# Editing a minibinder against a bacterial histidine phosphatase family protein

Target sequence: MTRIHLSGEYPKMHDQYKTTRFGLIRHAQTVWNRGKKIQGHSDSPLTADGEKQASSWGQILSQFSWDRILASDAGRALATAERINAFLKIPLTIDSRLKEQDWGQWEGKTVRQVEDEARQVLDEQVNSGWGFCPPGGESRRRVLKRSQLALQEAAERFPGQNLLLVTHEGIVKSLIYHLCGRQFLPGEPAILKSYQLHRLVYDSSGLRIEEINALRLGS

Starting binder sequence: QMSLDELFEEYKRLKHIYFALLPDDDEDEVRAEIVKMFADKMEERGDEGYTAEELAELFKEFEKRYGI

The two are predicted to dock like this:
Amino acid sequence: MTRIHLSGEYPKMHDQYKTTRFGLIRHAQTVWNRGKKIQGHSDSPLTADGEKQASSWGQILSQFSWDRILASDAGRALATAERINAFLKIPLTIDSRLKEQDWGQWEGKTVRQVEDEARQVLDEQVNSGWGFCPPGGESRRRVLKRSQLALQEAAERFPGQNLLLVTHEGIVKSLIYHLCGRQFLPGEPAILKSYQLHRLVYDSSGLRIEEINALRLGS
Amino acid sequence: QMSLDELFEEYKRLKHIYFALLPDDDEDEVRAEIVKMFADKMEERGDEGYTAEELAELFKEFEKRYGI
């Protein structure tokens, strides 16, 4: 594909004004999170604590300037985004490419159930890094590709804006681990803390990490 | 009955699985889930062995001693 460069459209000041900033968060606690069940494309409602989390996050996030919320179309992410937006009162856009990894046959199961039912497949997938793909589901590599496209398109449509992304842990991990050069293999140290806002930026150099674990939202 | 070496290797394996499959990477929470899994499996099989409290202390010692 030939890159088309707009003639005279890239002065230094133009590039600086088009830096788009992303704040990435996952959705608030759901019934399946509390039950330690794998979700993926399947949805469960926020718990009472999850509803309180989302409202608390809205209060915290209202102390910062946001131009728009981008939300996954999963009900739990939309519910979280709507609770936050009661405080922010800004445009909310849905992008289905921000939906969690499709966990296929493992959705609704606990780790123990998958371990009991499919130990060999589970071990193989856990050691597959970016190739991790639950049976009947989607690979991490595909999650990364669609997530990158979603952020790239958002930056092109909303240049220079501060965007709050309400999405899922699989999306957050895929983007950040890729930008850190990780192989997504067992034994790699955990670098993402629970319920944090992470900051990415998009400019002429592409997508980059600004700050991991930039703001604690709390459980 | 598992030896300590076998228990360590299985704990390490399960820790990797939990970090791969669950959204939160909180070390203490993952350890608690694995303790629960071991305790439940031992009870279901009728195996006498470590209590949940003993497993939690043992796994914490594995983490400290072996850097996992």

Every structure and outcome here reflects how a prediction model sees the interface, and none is a laboratory measurement.

## 1. L21W and E44W

The starting binder is our first template, the design to beat. Its L21, on helix 1, nestles among the target's I38, W103, V111, L122 and F132, while E44, on helix 2, forms a salt bridge with the target's R112. What happens if both become tryptophan?

The candidate is predicted to bind far more weakly. W21 keeps leucine's partners and adds the target's W106, but W44 finds no lasting contact. Crowding in the pocket, the lost salt bridge or both could be responsible.

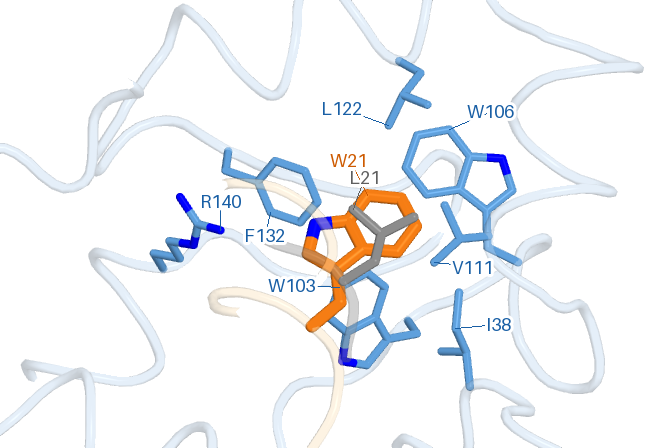
L21W among target residues including I38, W103, W106 and F132, with the old side chain gray, the new one orange and the target's residues blue. These views use one predicted model apiece and draw its polar contacts as dashes; only those that persist from model to model count as bonds in the text.

## 2. I17L and E33A

The binder's I17 rests on the target's L122, and its E33 lies against the target's K36. How do a reshaped hydrophobic side chain and a small alanine fare?

The modelled interface deteriorates. L17 reaches the target's V126 as well as L122, while A33 leaves K36. Losing an acidic neighbor for that lysine may outweigh the added packing, though the edits cannot be separated.

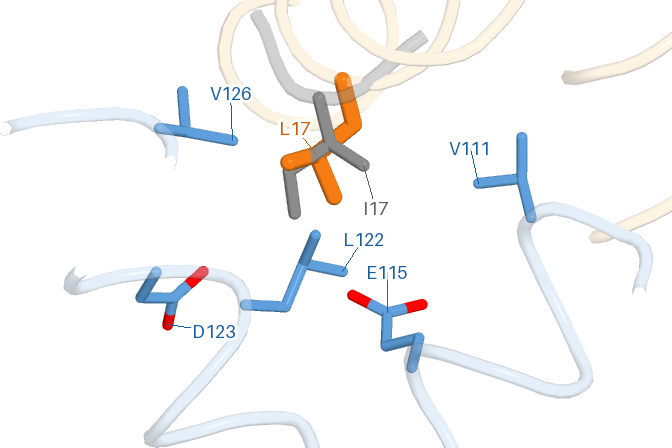
I17L beside the target's L122 and V126.

## 3. K41Y and R45A

On the binder's helix 2, K41 leans against the target's R112, and R45 has no regular partner. What comes of removing both positive charges?

This candidate outperforms the template in silico and replaces it. Y41 still lies against R112 and adds a hydrogen bond to the target's D116, while A45 stays out of contact. A ring plausibly suits arginine better than another positive group does, although R45A may also help.

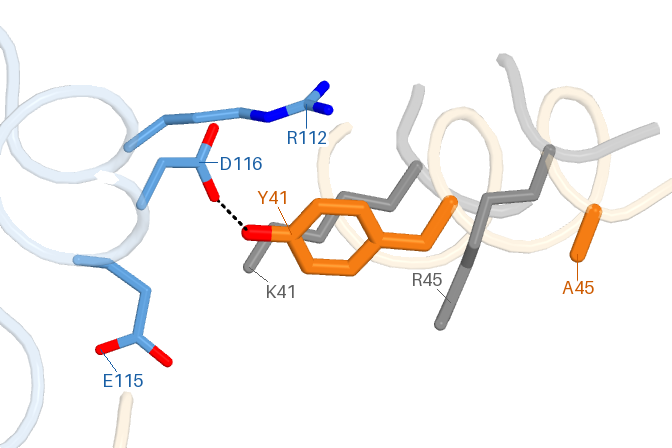
K41Y and R45A with the target's R112, E115 and D116.

## 4. R13D, H16D and E44A

The binder's R13 forms salt bridges with the target's E115 and D123, H16 touches the target's P186 and G187, and E44 pairs with the target's R112. How does the interface respond to two aspartates and an alanine?

Predicted binding is much weaker. D13 and A44 have no stable partners, D16 keeps only P186, and the binder's E10 loses its bridge to the target's R119. Reversing a charge beside acidic target residues is a likely contributor.

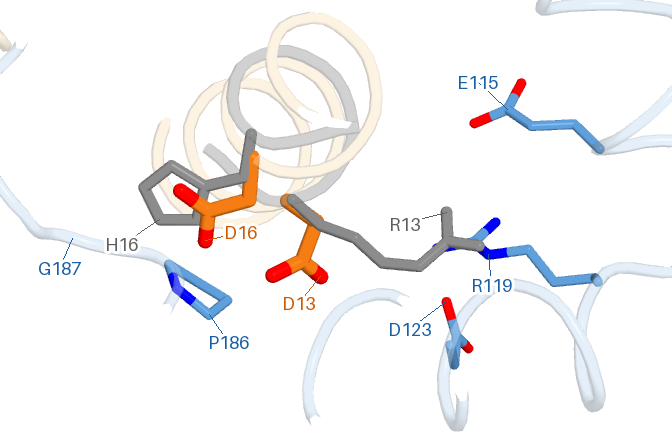
R13D and H16D with the target's E115, R119, D123, P186 and G187.

## 5. P23E and E33Q

P23, in the loop between the binder's helices, sits against the target's R26 and E169, while E33 meets the target's K36. What does glutamate in the loop do, together with glutamine at 33?

The modelled interface deteriorates sharply. E23 gains a salt bridge to R26 and hydrogen bonds to the target's H27, N33 and Q39, but lies near the target's acidic E100. Q33 only grazes the target's R112. Repulsion, lost proline rigidity or the departure from K36 may outweigh the new bonds.

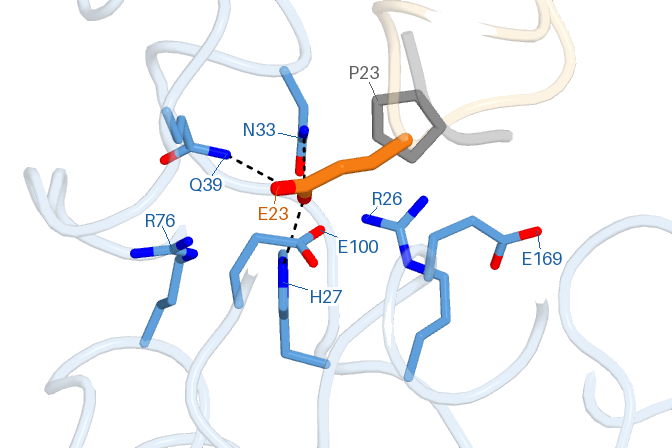
P23E among target residues including R26, H27, N33, Q39, E100 and E169.

## 6. H16T and Y18G

The binder's H16 contacts the target's P186 and G187, and its Y18 covers the target's V111. What follows when both shrink?

The candidate underperforms in silico. T16 touches the target's V126 and P186, while G18 loses V111. Glycine removes a packing surface and tends to destabilize helices, making it the likelier culprit.

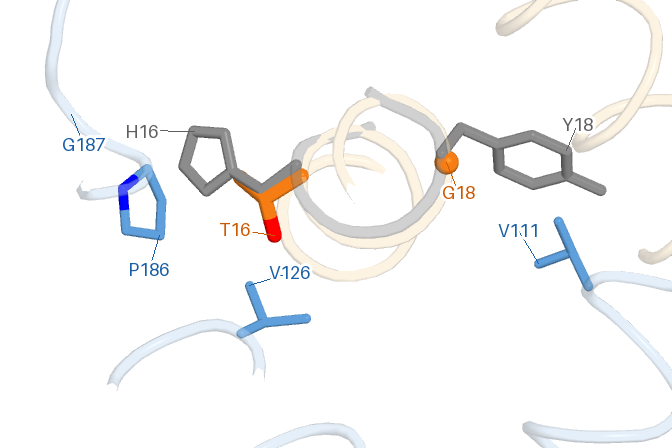
H16T and Y18G with the target's V111, V126, P186 and G187.

## 7. L22Y and E29H

The binder's loop residue L22 lies against the target's K36 and V111, and E29 on helix 2 forms a salt bridge with K36. How do rings fare at these positions?

Binding is predicted to be far weaker. Y22 keeps V111 and hydrogen bonds to the K36 backbone, but H29 hardly reaches that lysine. The lost charge pair may matter, as may tyrosine's bulk, since the binder's neighboring P23 slips off the target's R26.

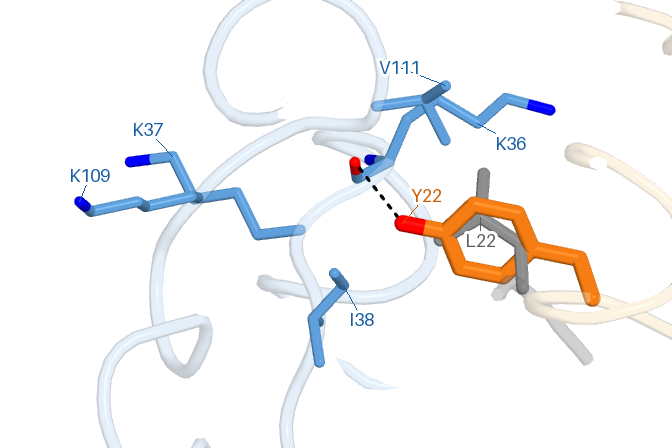
L22Y near the target's K36, K37, I38 and V111.

## 8. Y18V and E27P

The binder's Y18 rests on the target's V111, whereas E27, early in helix 2, has no consistent partner. What do valine and proline bring?

The modelled interface gets worse. V18 still touches V111 and P27 remains unengaged, so the contacts offer little explanation. Valine may cover less surface, or proline may alter the start of the helix.

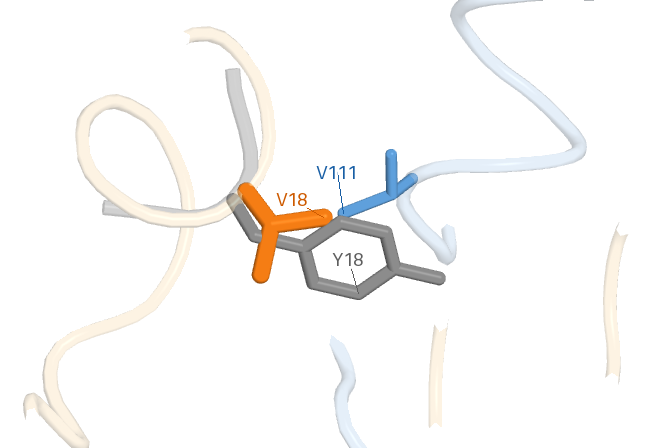
Y18V beside the target's V111.

## 9. L14E, L21Y and Y41F

The binder's L14 just brushes the target's E115, L21 fills the hydrophobic pocket, and Y41 engages the target's R112 and D116. What results from adding an acid at 14 and a phenol at 21 while removing the hydroxyl at 41?

The candidate underperforms badly in silico, with no reliable bound arrangement from which to read contacts. Charge repulsion near E115, an oversized pocket residue and loss of the D116 hydrogen bond are all possible causes.

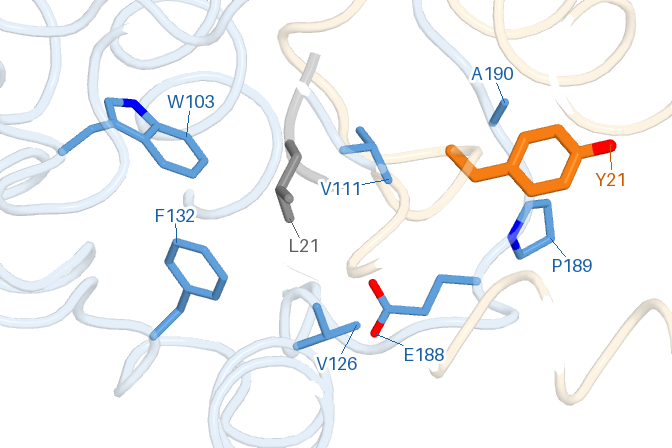
L21Y laid onto the template's pose, with target residues including W103, V111, V126 and F132.

## 10. L21M, D24M and Y41D

Besides the binder's L21 in the pocket and Y41 against the target's R112 and D116, these edits involve D24, which pairs with the target's R26 and hydrogen bonds to its Y195. How do two methionines and an aspartate compare?

They are predicted to bind more weakly. M21 trades the target's I38 for W106, and M24 leaves its partners for the target's K36. D41 bridges to R112, but the binder's D40 and E44 stop doing so. The new charge pair thus seems to displace existing ones.

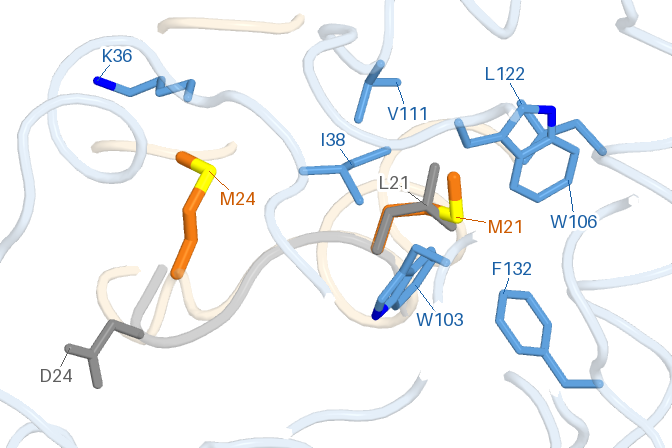
L21M and D24M with target residues including K36, I38, W103 and W106.

## 11. H16N, Y18F and D25L

In the template, H16 touches the target's P186 and G187, Y18 sits on the target's V111, and D25 forms a salt bridge with the target's K36. What happens with asparagine, phenylalanine and leucine in their places?

The modelled interface improves, and this candidate becomes the template. N16 keeps P186, F18 keeps V111, and L25 lies against K36. The binder's L21 also reaches the target's V114, and P23 gains a backbone hydrogen bond to the target's K173. Better nonpolar packing is a reasonable explanation, though no single edit can claim it.

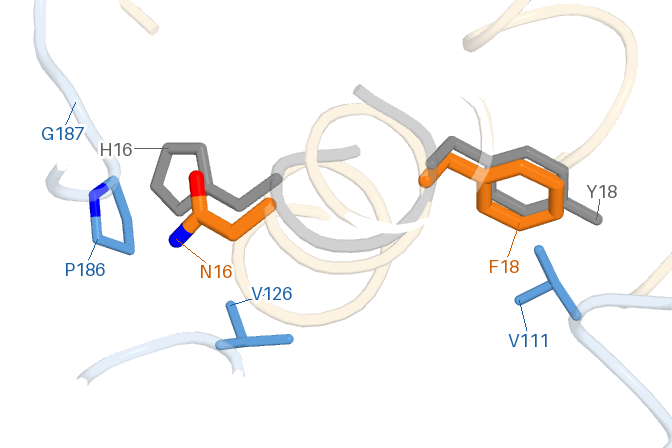
H16N and Y18F with the target's V111, V126, P186 and G187.

## 12. F18Y and L25F

The binder's F18 and L25 rest on the target's V111 and K36, respectively. What is the effect of restoring the hydroxyl at 18 and putting a ring at 25?

The candidate is predicted to bind much more weakly. Both residues keep their partners, so the contacts do not account for so large a drop. The hydroxyl may be unfavorable beside valine, or F25 may fit the loop poorly.

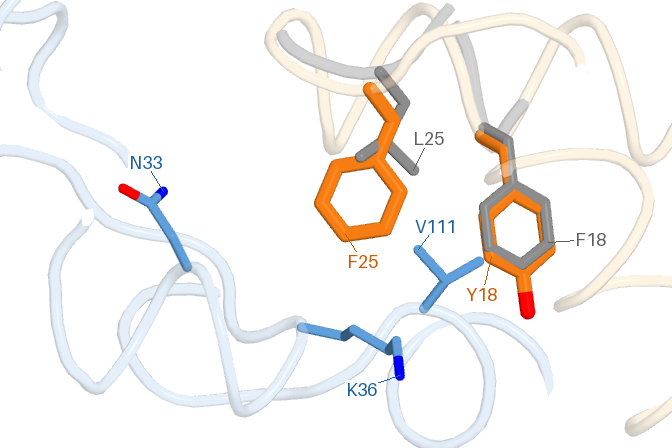
L25F and F18Y with the target's N33, K36 and V111.

## 13. L21F, Y41F and E44V

The binder's L21 occupies the pocket, Y41 contacts the target's R112 and D116, and E44 pairs with R112. How does a wholly nonpolar set of replacements perform?

It falls far below the template in silico, and no trustworthy binding pose emerges. A ring may fit the pocket poorly, while F41 and V44 cannot make their predecessors' polar bonds. L21F is never tested alone, so its share is uncertain.

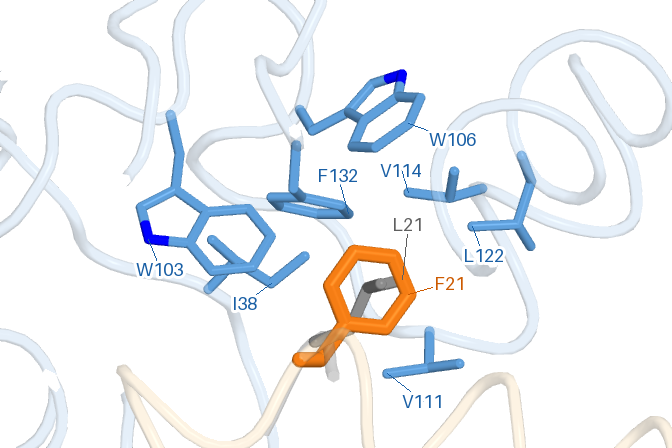
L21F among target residues including I38, W103, V114, L122 and F132.

## 14. E10D, I17H and L22F

The binder's E10 bridges to the target's R119, I17 touches the target's L122, and L22 meets the target's K36, I38 and V111. What do a shorter acid and two rings change?

The modelled interface deteriorates greatly. H17 hydrogen bonds to the target's E115 and D123, and F22 adds the target's K37. However, D10 loses R119, and the binder's R13 and L21 lose D123 and the target's F132, respectively. The new contacts seem to come at the expense of established ones.

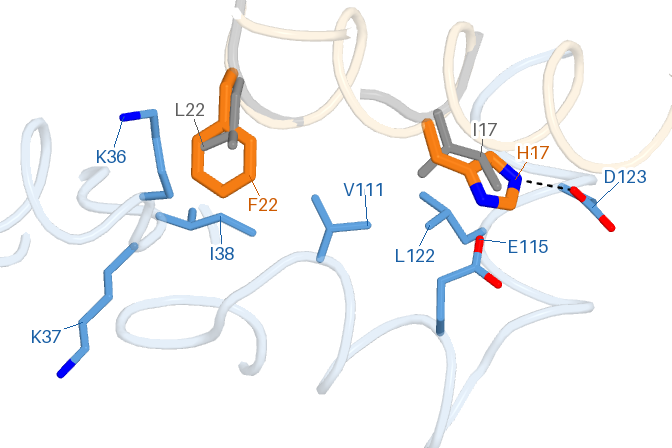
L22F and I17H with target residues including K36, K37, E115, L122 and D123.

## 15. L22D, D24Q and D26L

In the binder's loop, L22 touches the target's K36, I38 and V111, D24 pairs with the target's R26, and D26 skims the target's S194. What if the loop's charges are redistributed?

Much weaker binding is predicted. D22 abandons leucine's partners and only brushes the target's E169. Q24 lies against R26 and E169 without a salt bridge, and L26 remains peripheral. Losing both nonpolar packing and a charge pair probably explains the decline.

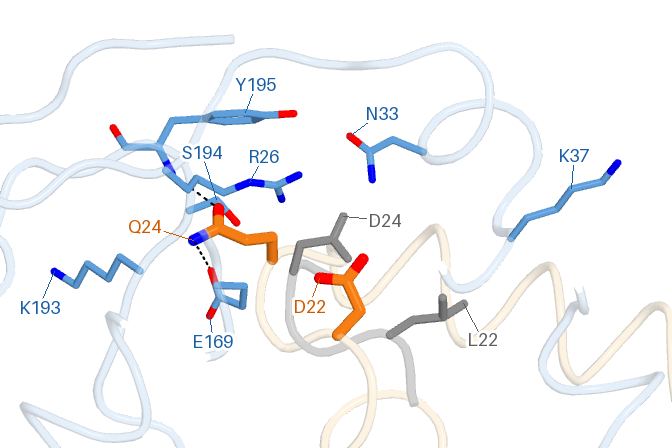
D24Q and L22D with target residues including R26, K37 and E169.

## 16. L4E and V35A

Neither L4 on the binder's helix 1 nor V35 on helix 2 has a persistent target contact. What do glutamate and alanine do there?

Predicted binding is essentially unchanged, and the template stays. Neither new residue engages the target, which fits their position outside the interface.

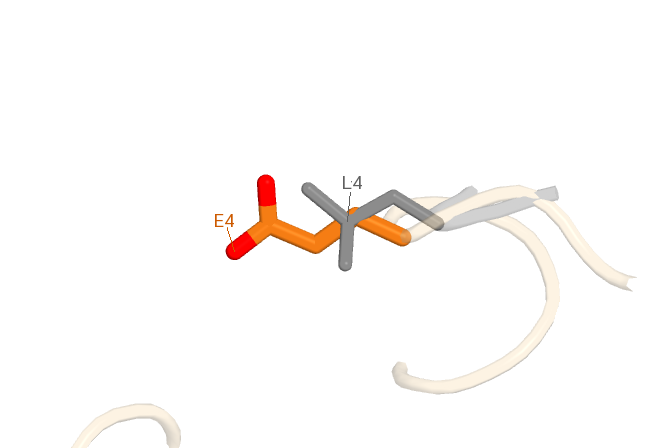
L4E, with no target residue close enough to be drawn.

## What this target wants from a binder

The best design comes from candidate 11. It carries K41Y, R45A, H16N, Y18F and D25L and outperforms the starting binder in silico, with a confidently modelled interface.

Its sequence is: QMSLDELFEEYKRLKNIFFALLPDLDEDEVRAEIVKMFADYMEEAGDEGYTAEELAELFKEFEKRYGI

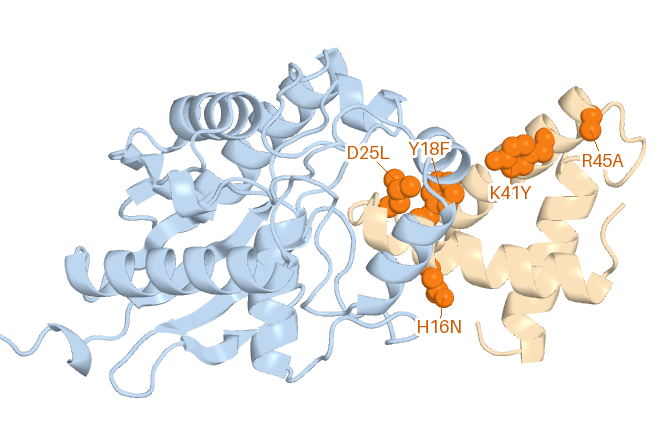
The whole final complex, with the target pale blue, the binder pale orange and the side chains that differ from the start as orange spheres.

Because the edits came in groups, these preferences are inferences. The predictions favor a hydrophobic center, with binder L21 in the pocket formed by the target's I38, W103, V111, V114, L122 and F132. Around it, they favor I17 on the target's L122, F18 and L22 on its V111, L25 along its K36, and a neutral N16 beside its P186.

Toward the edges, they favor complementary charges: binder E10 with target R119, R13 with E115 and D123, D24 with R26, and E44 with R112. They also favor keeping binder P23 in the loop and E33 near the target's K36, with a tyrosine at 41 to lie against R112 and hydrogen bond to D116.

The predictions argue against aromatic residues at binder positions 21 and 22, small residues at 18, and acids at 13, 22 or 23. They also discourage collecting contacts for their own sake, since several candidates gain new ones and are still predicted to bind more weakly.